The target is a Gulosibacter protein, possibly a single domain of it, with no significant database matches.

Target sequence: MMSEGRGSLSPMWSPDFYAAEHGIEVVEDDIPETGRYYHAHRLIALRTGMTALSRRCALAHELAHHHYGDTCTSPRIEARADRWAANRLIRVSDVVRCAVERPEHPEHWCDELMVTPHMLRTWISNPNNHRRAEQLWRLVA

Starting minibinder sequence: MKLTERQKELLREVLEEMINFEGDPSEEDLEYFGEYFDELLKNNPEAAKEFRKLISEYLKKIRKARQ

A model of the two together, with the target as the first chain:
């Protein structure tokens, strides 16, 4: 059965597994944000009703706050969290594969990578990621 | 075409990223990495060969460490 789907291509980093390994409780709650991190309780609350893709990104973002020990928020703290999450969610080889297979449809890469457009843009804007992707693409092309 | 040393270093960095994502990859995981890159690098046999060489070097290291 060749229809095993996209999940048979490669294992992806699992934020749920990471949370379990680090003793972080993850709950779903009716909150206005996509997620909240409660440092004192080692607890992440995620907004109910998100797609699996959005939930994956939201969880990874909140895990960044655990990683850095954030107790408050600011635009710089949020950006740092996004960069950490992007680097955990996205492998350079997968981005290059998307560029090879779907060069004229970058809007479809997010589904393949299971990330939001914001998360992919964050990843690409990192100069080290951009450089590695470009260099690997040259080996492929 | 012969790979430059920088291209070999890039392939090593890419393998290290995949290994770090897996966190102690099994031999099955390493074979999957090889198959994945055989397909990705199918138009660059020298690069595909180099990536497989790097996987083999890592596999030998973990087998030795487990004995």

Every structure and binding outcome described here was predicted by computer, and none was measured.

## Candidate 1

Binder Gln7, which rested against target Leu139, was changed to Asn, and Glu13, which grazed target Arg131 and Arg132, to Leu. The result was a large predicted loss, and the starting design remained the current lead. No reliable binding arrangement emerged, so there were no contacts to show which substitution was responsible.

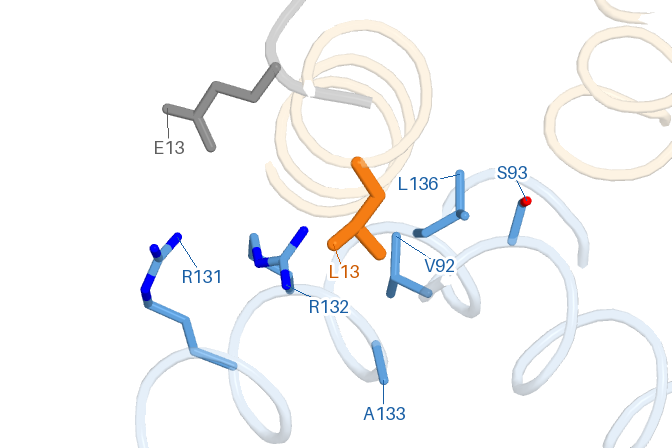
Glu13 to Leu, overlaid on the earlier pose near target Arg131 and Arg132, with the old side chain gray, the new one orange and target residues blue. Each close-up shows one of several predicted models, with close polar atoms joined by dashes; the text counts only contacts that most of the models share.

## Candidate 2

The substitutions were Phe21 to Val and Leu41 to Glu. Phe21 had lain against target Trp13, Arg88 and Arg91, and Leu41 against target Leu139 and Val140. This candidate came out behind in the prediction. The binder docked differently, with neither new residue keeping a stable contact. A charge facing two hydrophobic side chains was a plausible cause, though Glu41 was not tested alone.

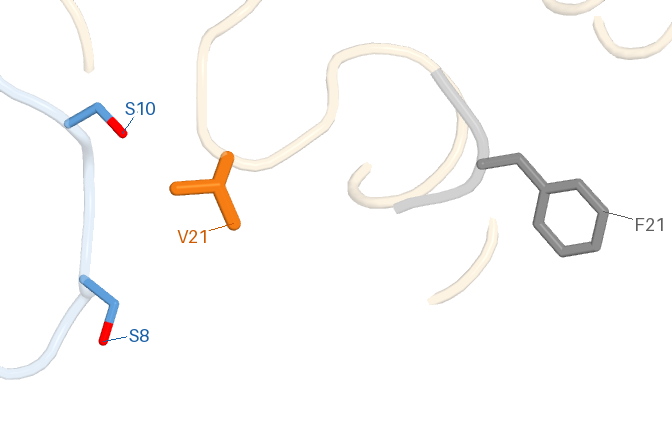
Phe21 to Val, with the old binder overlaid on the new pose near target Ser8 and Ser10.

## Candidate 3

Phe21 to Gln, made alone, replaced the ring that met target Trp13, Arg88 and Arg91. It was predicted to improve binding and gave the new current lead. Gln21 kept only the contact with target Trp13, which did little to explain the gain. A flexible amide may have suited the arginine-rich surroundings better than a rigid ring.

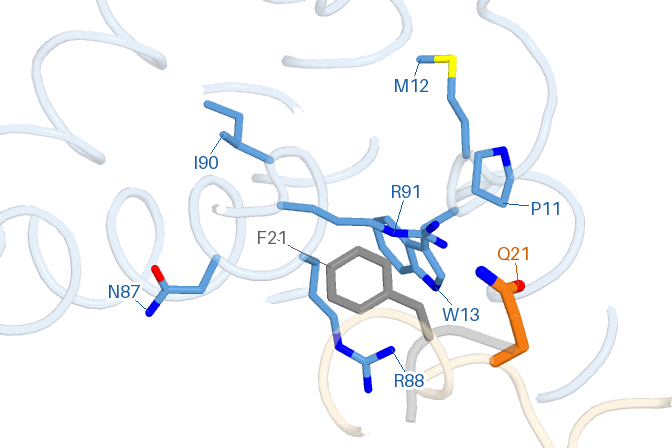
Phe21 to Gln, near target Trp13, Arg88 and Arg91.

## Candidate 4

Tyr32 to Arg removed a side chain that touched target Ser10 and Pro11 and hydrogen-bonded to the Ser10 backbone. Predicted binding was essentially unchanged, and the substitution was not kept. Arg32 only brushed target Leu9 and Ser10, while binder Gln21 and Tyr36 gained hydrogen bonds to target Arg91 and Arg97, respectively. The tyrosine appeared dispensable.

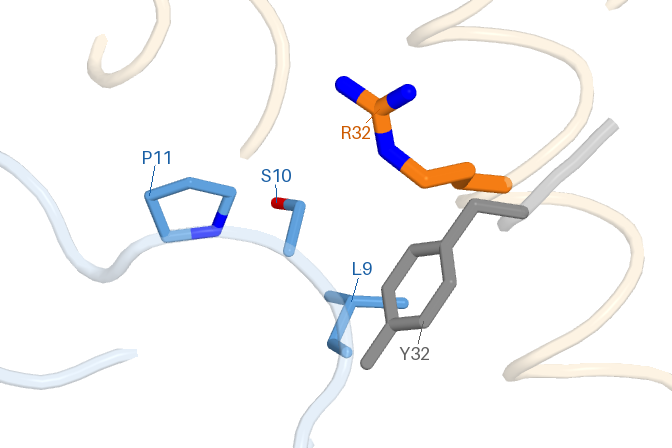
Tyr32 to Arg, beside target Leu9, Ser10 and Pro11.

## Candidate 5

Leu10 to Met was paired with Met18 to Glu. Leu10 had nestled against target Arg132, Gln135 and Leu136, while Met18 lightly touched target Arg91 and Ser93. Together they were predicted to impair binding severely.

Met10 traded target Arg132 for Leu139. Glu18 hydrogen-bonded to target Ser93 and the Val92 and Ser93 backbone, but binder Glu17 lost its hold on target Arg91 and Val92. The neighboring glutamates may have competed for one site, so that the new bonds displaced an existing anchor.

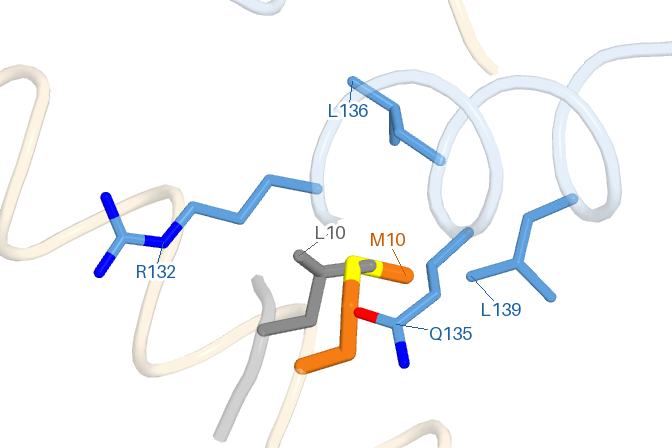
Leu10 to Met, among target Arg132, Gln135, Leu136 and Leu139.

## Candidate 6

Glu22, which had no lasting target contact, became Leu, and Tyr32, on target Ser10 and Pro11, became Met. The pair was predicted to stabilize the complex, and this candidate became the current lead.

Leu22, Met32 and the unchanged Asp29 all met target Pro11, and Met32 also reached target Leu9. Binder Gln21 gained hydrogen bonds to target Arg91 and the Ile90 backbone. Nonpolar cover for the proline ring probably helped, although the credit could not be divided between the substitutions.

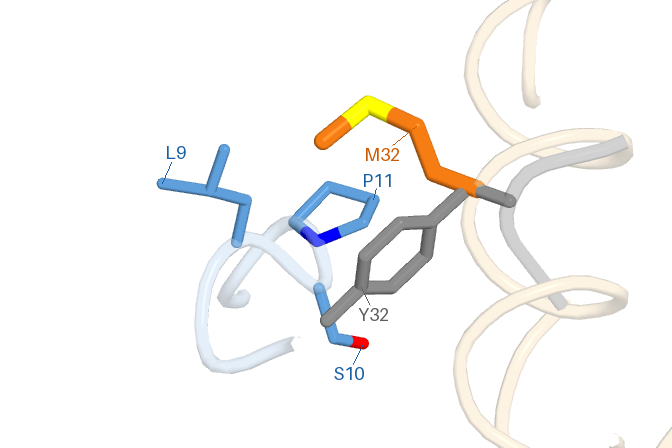
Tyr32 to Met, beside target Leu9, Ser10 and Pro11.

## Candidate 7

Glu13 to Gln neutralized a residue salt-bridged to target Arg131. Gln21 to Val removed an amide that lay against target Arg88 and hydrogen-bonded to Arg91 and the Asn87 and Ile90 backbone. The prediction showed no clear change, and the current lead stayed.

Gln13 just reached target Arg132. Val21 packed against target Trp13 and Arg88, with a backbone hydrogen bond to the latter. Packing may have offset the lost polar contacts, and Val21 now looked the less likely cause of the loss in candidate 2.

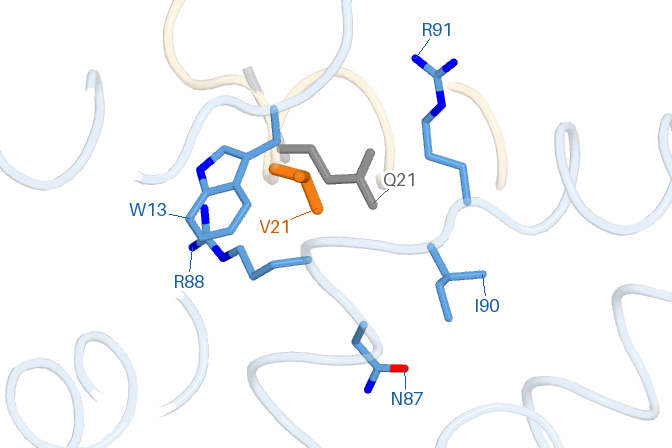
Gln21 to Val, near target Trp13, Asn87, Arg88, Ile90 and Arg91.

## Candidate 8

Leu10 to Asp altered the contact with target Arg132, Gln135 and Leu136, and Gln21 to Thr altered the one with target Asn87, Arg88, Ile90 and Arg91. A predicted loss followed. Asp10 retained only target Gln135, and Thr21 touched only target Trp13. Since the similarly sized Val21 had been tolerated, the likelier problem was a short, charged residue at the hydrophobic position 10.

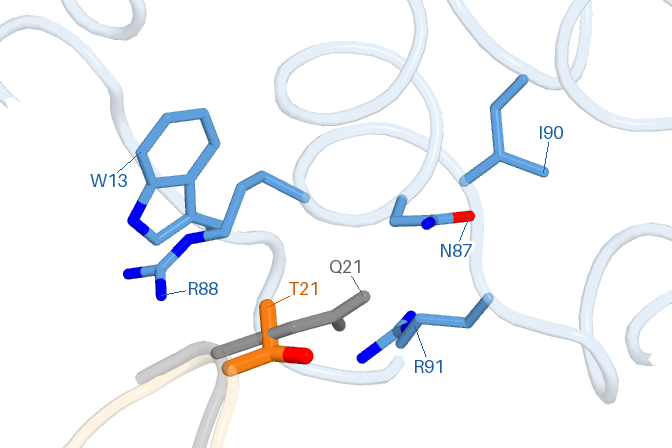
Gln21 to Thr, near target Trp13, Arg88 and Arg91.

## Candidate 9

Leu10, on target Arg132, Gln135 and Leu136, was changed to Ile, and Glu17 to Arg. Glu17 had lain along target Arg91, hydrogen-bonded to the Val92 backbone and formed a salt bridge with Arg132. The candidate came out far behind in the prediction, with no dependable docked structure. A positive charge between two target arginines was probably repulsive, though Ile10 may have contributed.

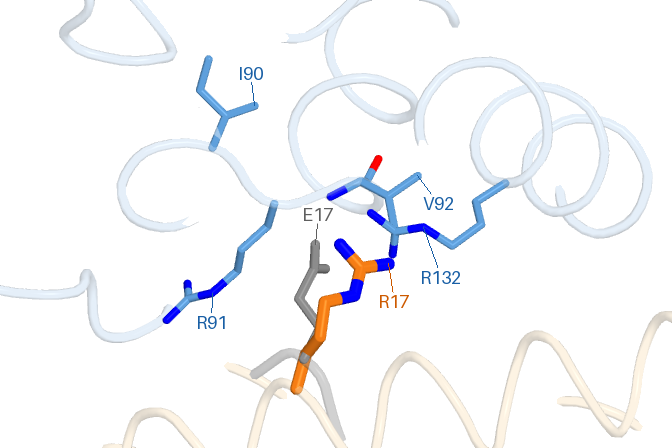
Glu17 to Arg, overlaid on the earlier pose near target Arg91, Val92 and Arg132.

## Candidate 10

Glu39 to Lys reversed the charge of a residue that skimmed target Arg6. Predicted binding held level, and the current lead was retained. Lys39 made no persistent contact, suggesting that charge mattered little at this edge of the interface.

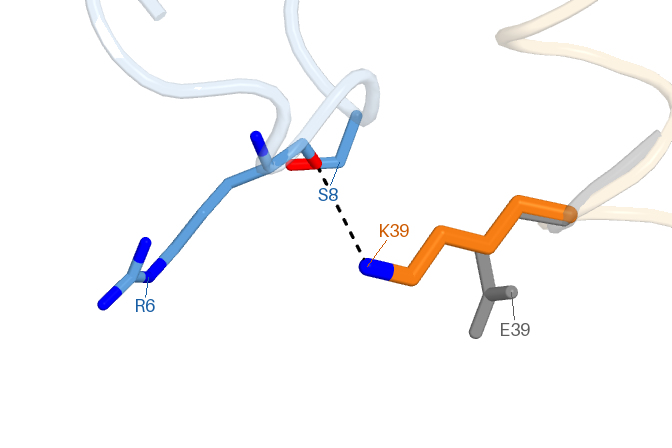
Glu39 to Lys, near target Arg6 and Ser8.

## Candidate 11

Gln7, against target Leu139, became Ile, and Met18, against target Arg91, became Glu. These substitutions were predicted to destabilize the complex greatly. The binder shifted, and neither new residue held onto the target. As in candidate 5, binder Glu17 lost target Arg91 and Val92, which pointed toward the shared Glu18 without clearing Ile7.

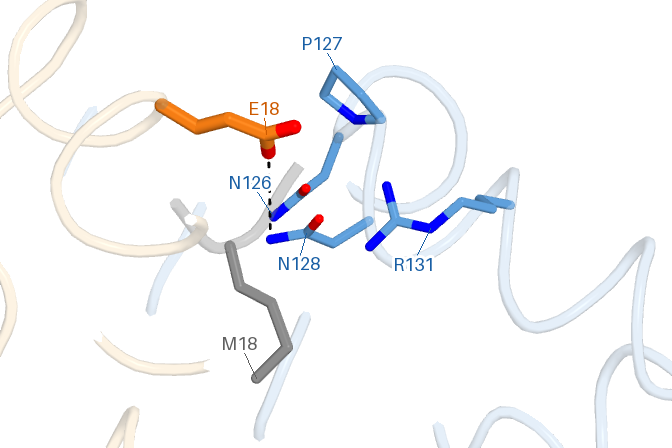
Met18 to Glu, with the old binder overlaid on the new pose near target Asn126, Pro127, Asn128 and Arg131.

## Candidate 12

Phe37, which rested on target Ser93, was changed to Met, and Ser56, away from the interface, to Asp. The candidate was about even with the current lead in the prediction and was set aside. Met37 hardly reached target Ser93, but binder Tyr36 picked up that contact, perhaps compensating. Asp56 remained clear of the target.

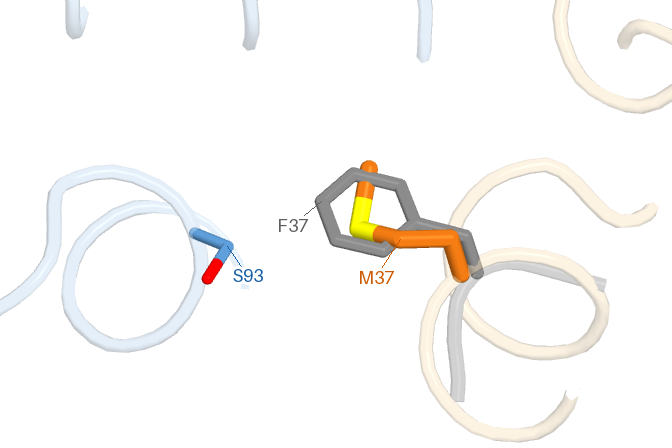
Phe37 to Met, beside target Ser93.

## Candidate 13

Phe37 to Asn put a small polar residue in place of the ring on target Ser93. There was no appreciable predicted change, and it was not adopted. Asn37 touched the serine only faintly, and binder Gln21 swapped its hydrogen bonds to the target Asn87 and Ile90 backbone for one to the Trp13 backbone. Position 37 seemed not to need an aromatic ring.

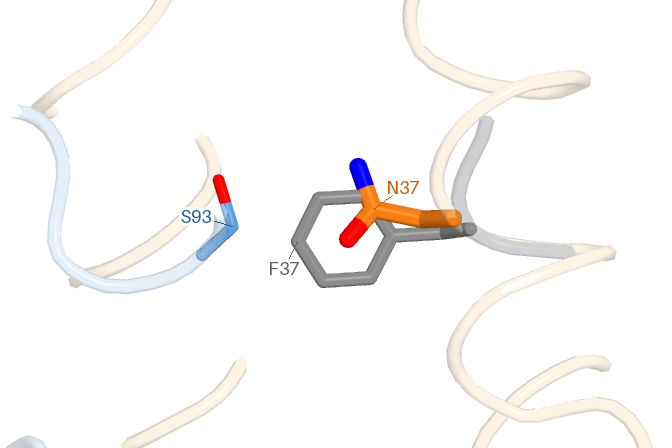
Phe37 to Asn, beside target Ser93.

## Candidate 14

Asn20 to Gln and Glu39 to Met changed residues that grazed target Arg88 and Arg6, respectively. Predicted binding stayed much the same, so neither was carried forward. Gln20 still brushed target Arg88, and Met39 had no stable partner. Both positions appeared peripheral, although binder Glu17 and Gln21 lost contacts with target Arg91.

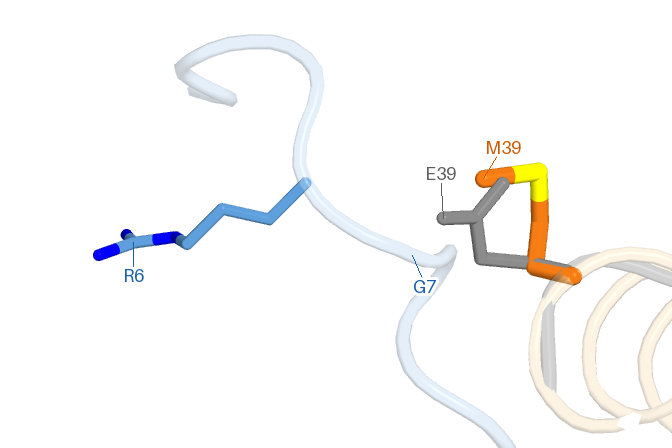
Glu39 to Met, near target Arg6 and Gly7.

## Candidate 15

Val14, against target Val92, became Phe, and Asp29, against target Pro11, became Ile. The predicted loss was large. Phe14 met target Arg132 and Leu136, both of which binder Leu10 lost, while Ile29 scarcely touched target Pro11. The bulky ring probably crowded Leu10 out of its site, though the substitutions were not separated.

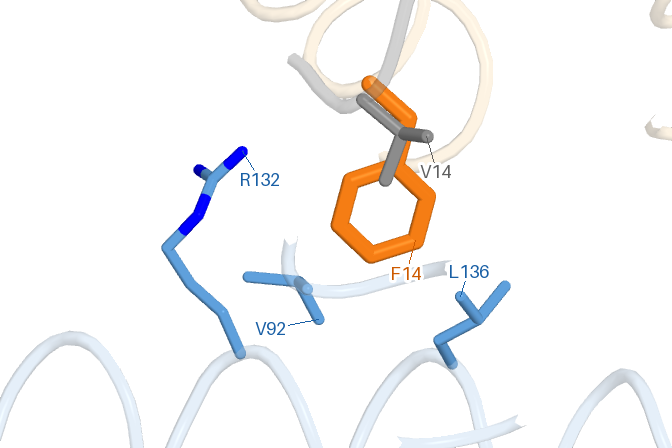
Val14 to Phe, among target Val92, Arg132 and Leu136.

## Candidate 16

Ser26 to Thr changed a loop residue with no regular target contact, and Phe37 to Met again replaced the ring on target Ser93. The prediction placed this candidate level with the current lead, which was kept. Thr26 stayed off the target, and Met37 skimmed target Ser93 and Leu136. Binder Tyr36 once more gained target Ser93, possibly filling in for the ring.

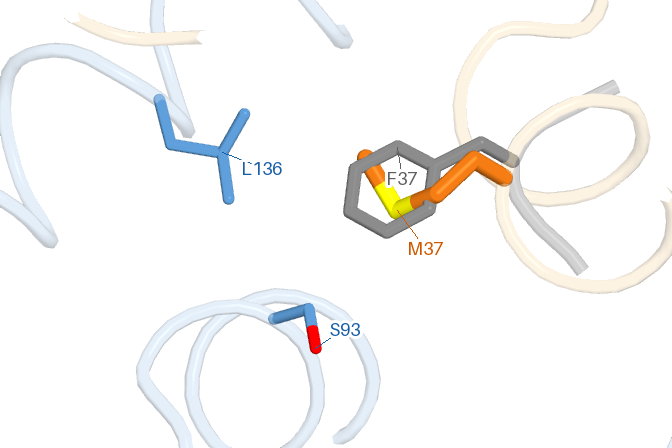
Phe37 to Met, near target Ser93 and Leu136.

## Candidate 17

Gln21 to Pro removed the amide bonded to target Asn87, Ile90 and Arg91, and Leu40 to Gln changed a residue lying on target Arg97 and Val140. The combination was predicted to impair binding. The binder slid, with Pro21 against target Pro11, Met12 and Trp13, and Gln40 only just reaching target Val140. Proline may have distorted the first helix, or the polar Gln40 may have loosened a hydrophobic contact.

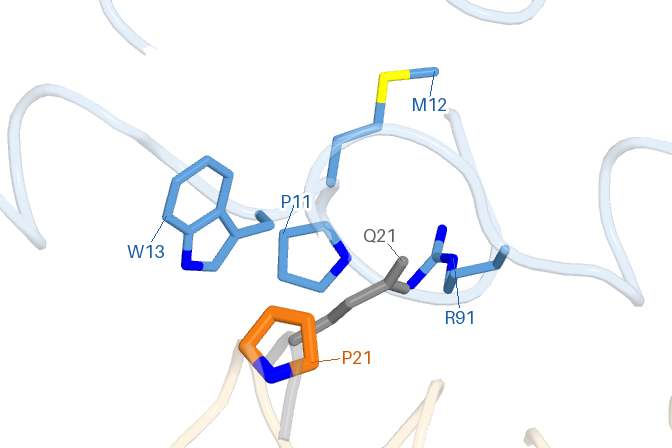
Gln21 to Pro, with the old binder overlaid on the new pose near target Pro11, Met12, Trp13 and Arg91.

## Candidate 18

Gln7, on target Leu139, became His, and Met32, on target Leu9 and Pro11, became Ala. Neither a gain nor a loss was predicted, and the current lead stood. His7 kept target Leu139, and Ala32 kept target Pro11. A long side chain thus seemed unnecessary at position 32, hinting that Leu22 had mattered in candidate 6.

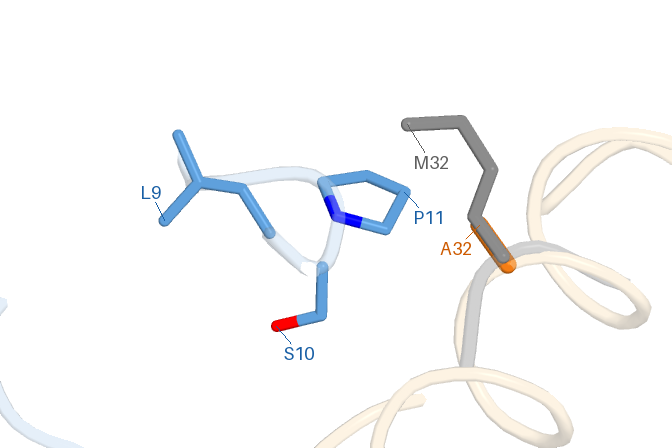
Met32 to Ala, beside target Leu9, Ser10 and Pro11.

## Candidate 19

Met18, against target Arg91, was changed to Phe, and Phe37, against target Ser93, to Met. This candidate came out ahead in the prediction and became the current lead.

Phe18 spanned target Pro11 and Arg91, Met37 brushed target Ser93, and binder Tyr36 again took up that serine. Because Met37 had appeared in two neutral candidates, Phe18 was the likelier source of the gain, though it was never tried alone. An aromatic face can pack well against both a proline ring and an arginine side chain.

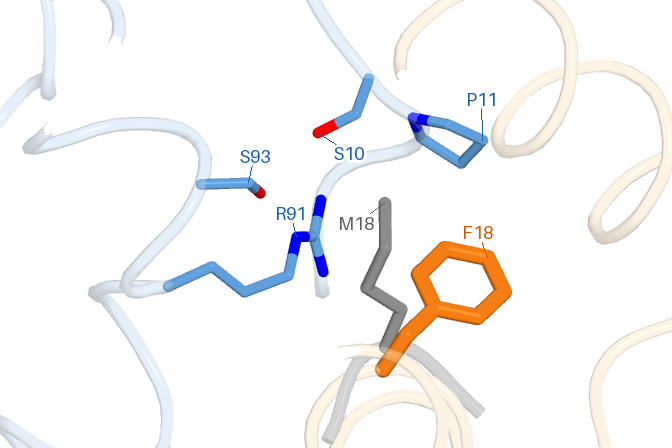
Met18 to Phe, near target Ser10, Pro11, Arg91 and Ser93.

## What the predictions favored

Candidate 19 was the best design overall, far ahead of the start in predicted binding and with a confidently modelled interface. It carried Met18 to Phe, Phe21 to Gln, Glu22 to Leu, Tyr32 to Met and Phe37 to Met.

Final sequence: MKLTERQKELLREVLEEFINQLGDPSEEDLEMFGEYMDELLKNNPEAAKEFRKLISEYLKKIRKARQ

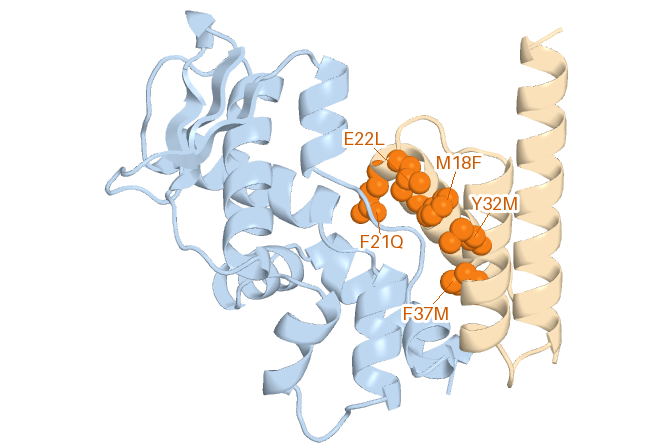
The final complex, with the target pale blue, the binder pale orange and side chains that differ from the start as orange spheres.

On the binder's first helix, the predictions favored Leu10 against target Arg132, Gln135 and Leu136, a compact Val14 beside it, and acidic Glu17 between target Arg91 and Arg132. They also favored aromatic Phe18 across target Pro11 and Arg91, and Gln21 bonding to target Arg91 and the nearby backbone, although Val was tolerated there. Gln or His at position 7 joined Leu11 on target Leu139.

On the second helix, the favored designs kept Phe33 and Tyr36 over target Ser10 and Ser93, with Tyr36 hydrogen-bonded to target Asp94. Hydrophobic Leu40 and Leu41 covered target Val140 and Leu139, and Asn44, just beyond the helix, bonded to the Leu139 backbone. Of these, only the leucines were varied. Binder positions 20, 26, 32, 37, 39 and 56 accepted the changes tried.

The predictions argued against replacing Leu10, adding bulk at 14, and placing a positive charge at 17, Glu at 18, Pro at 21 or polar residues at 40 and 41. Each of these warnings came from paired substitutions, so the individual causes remained inferences.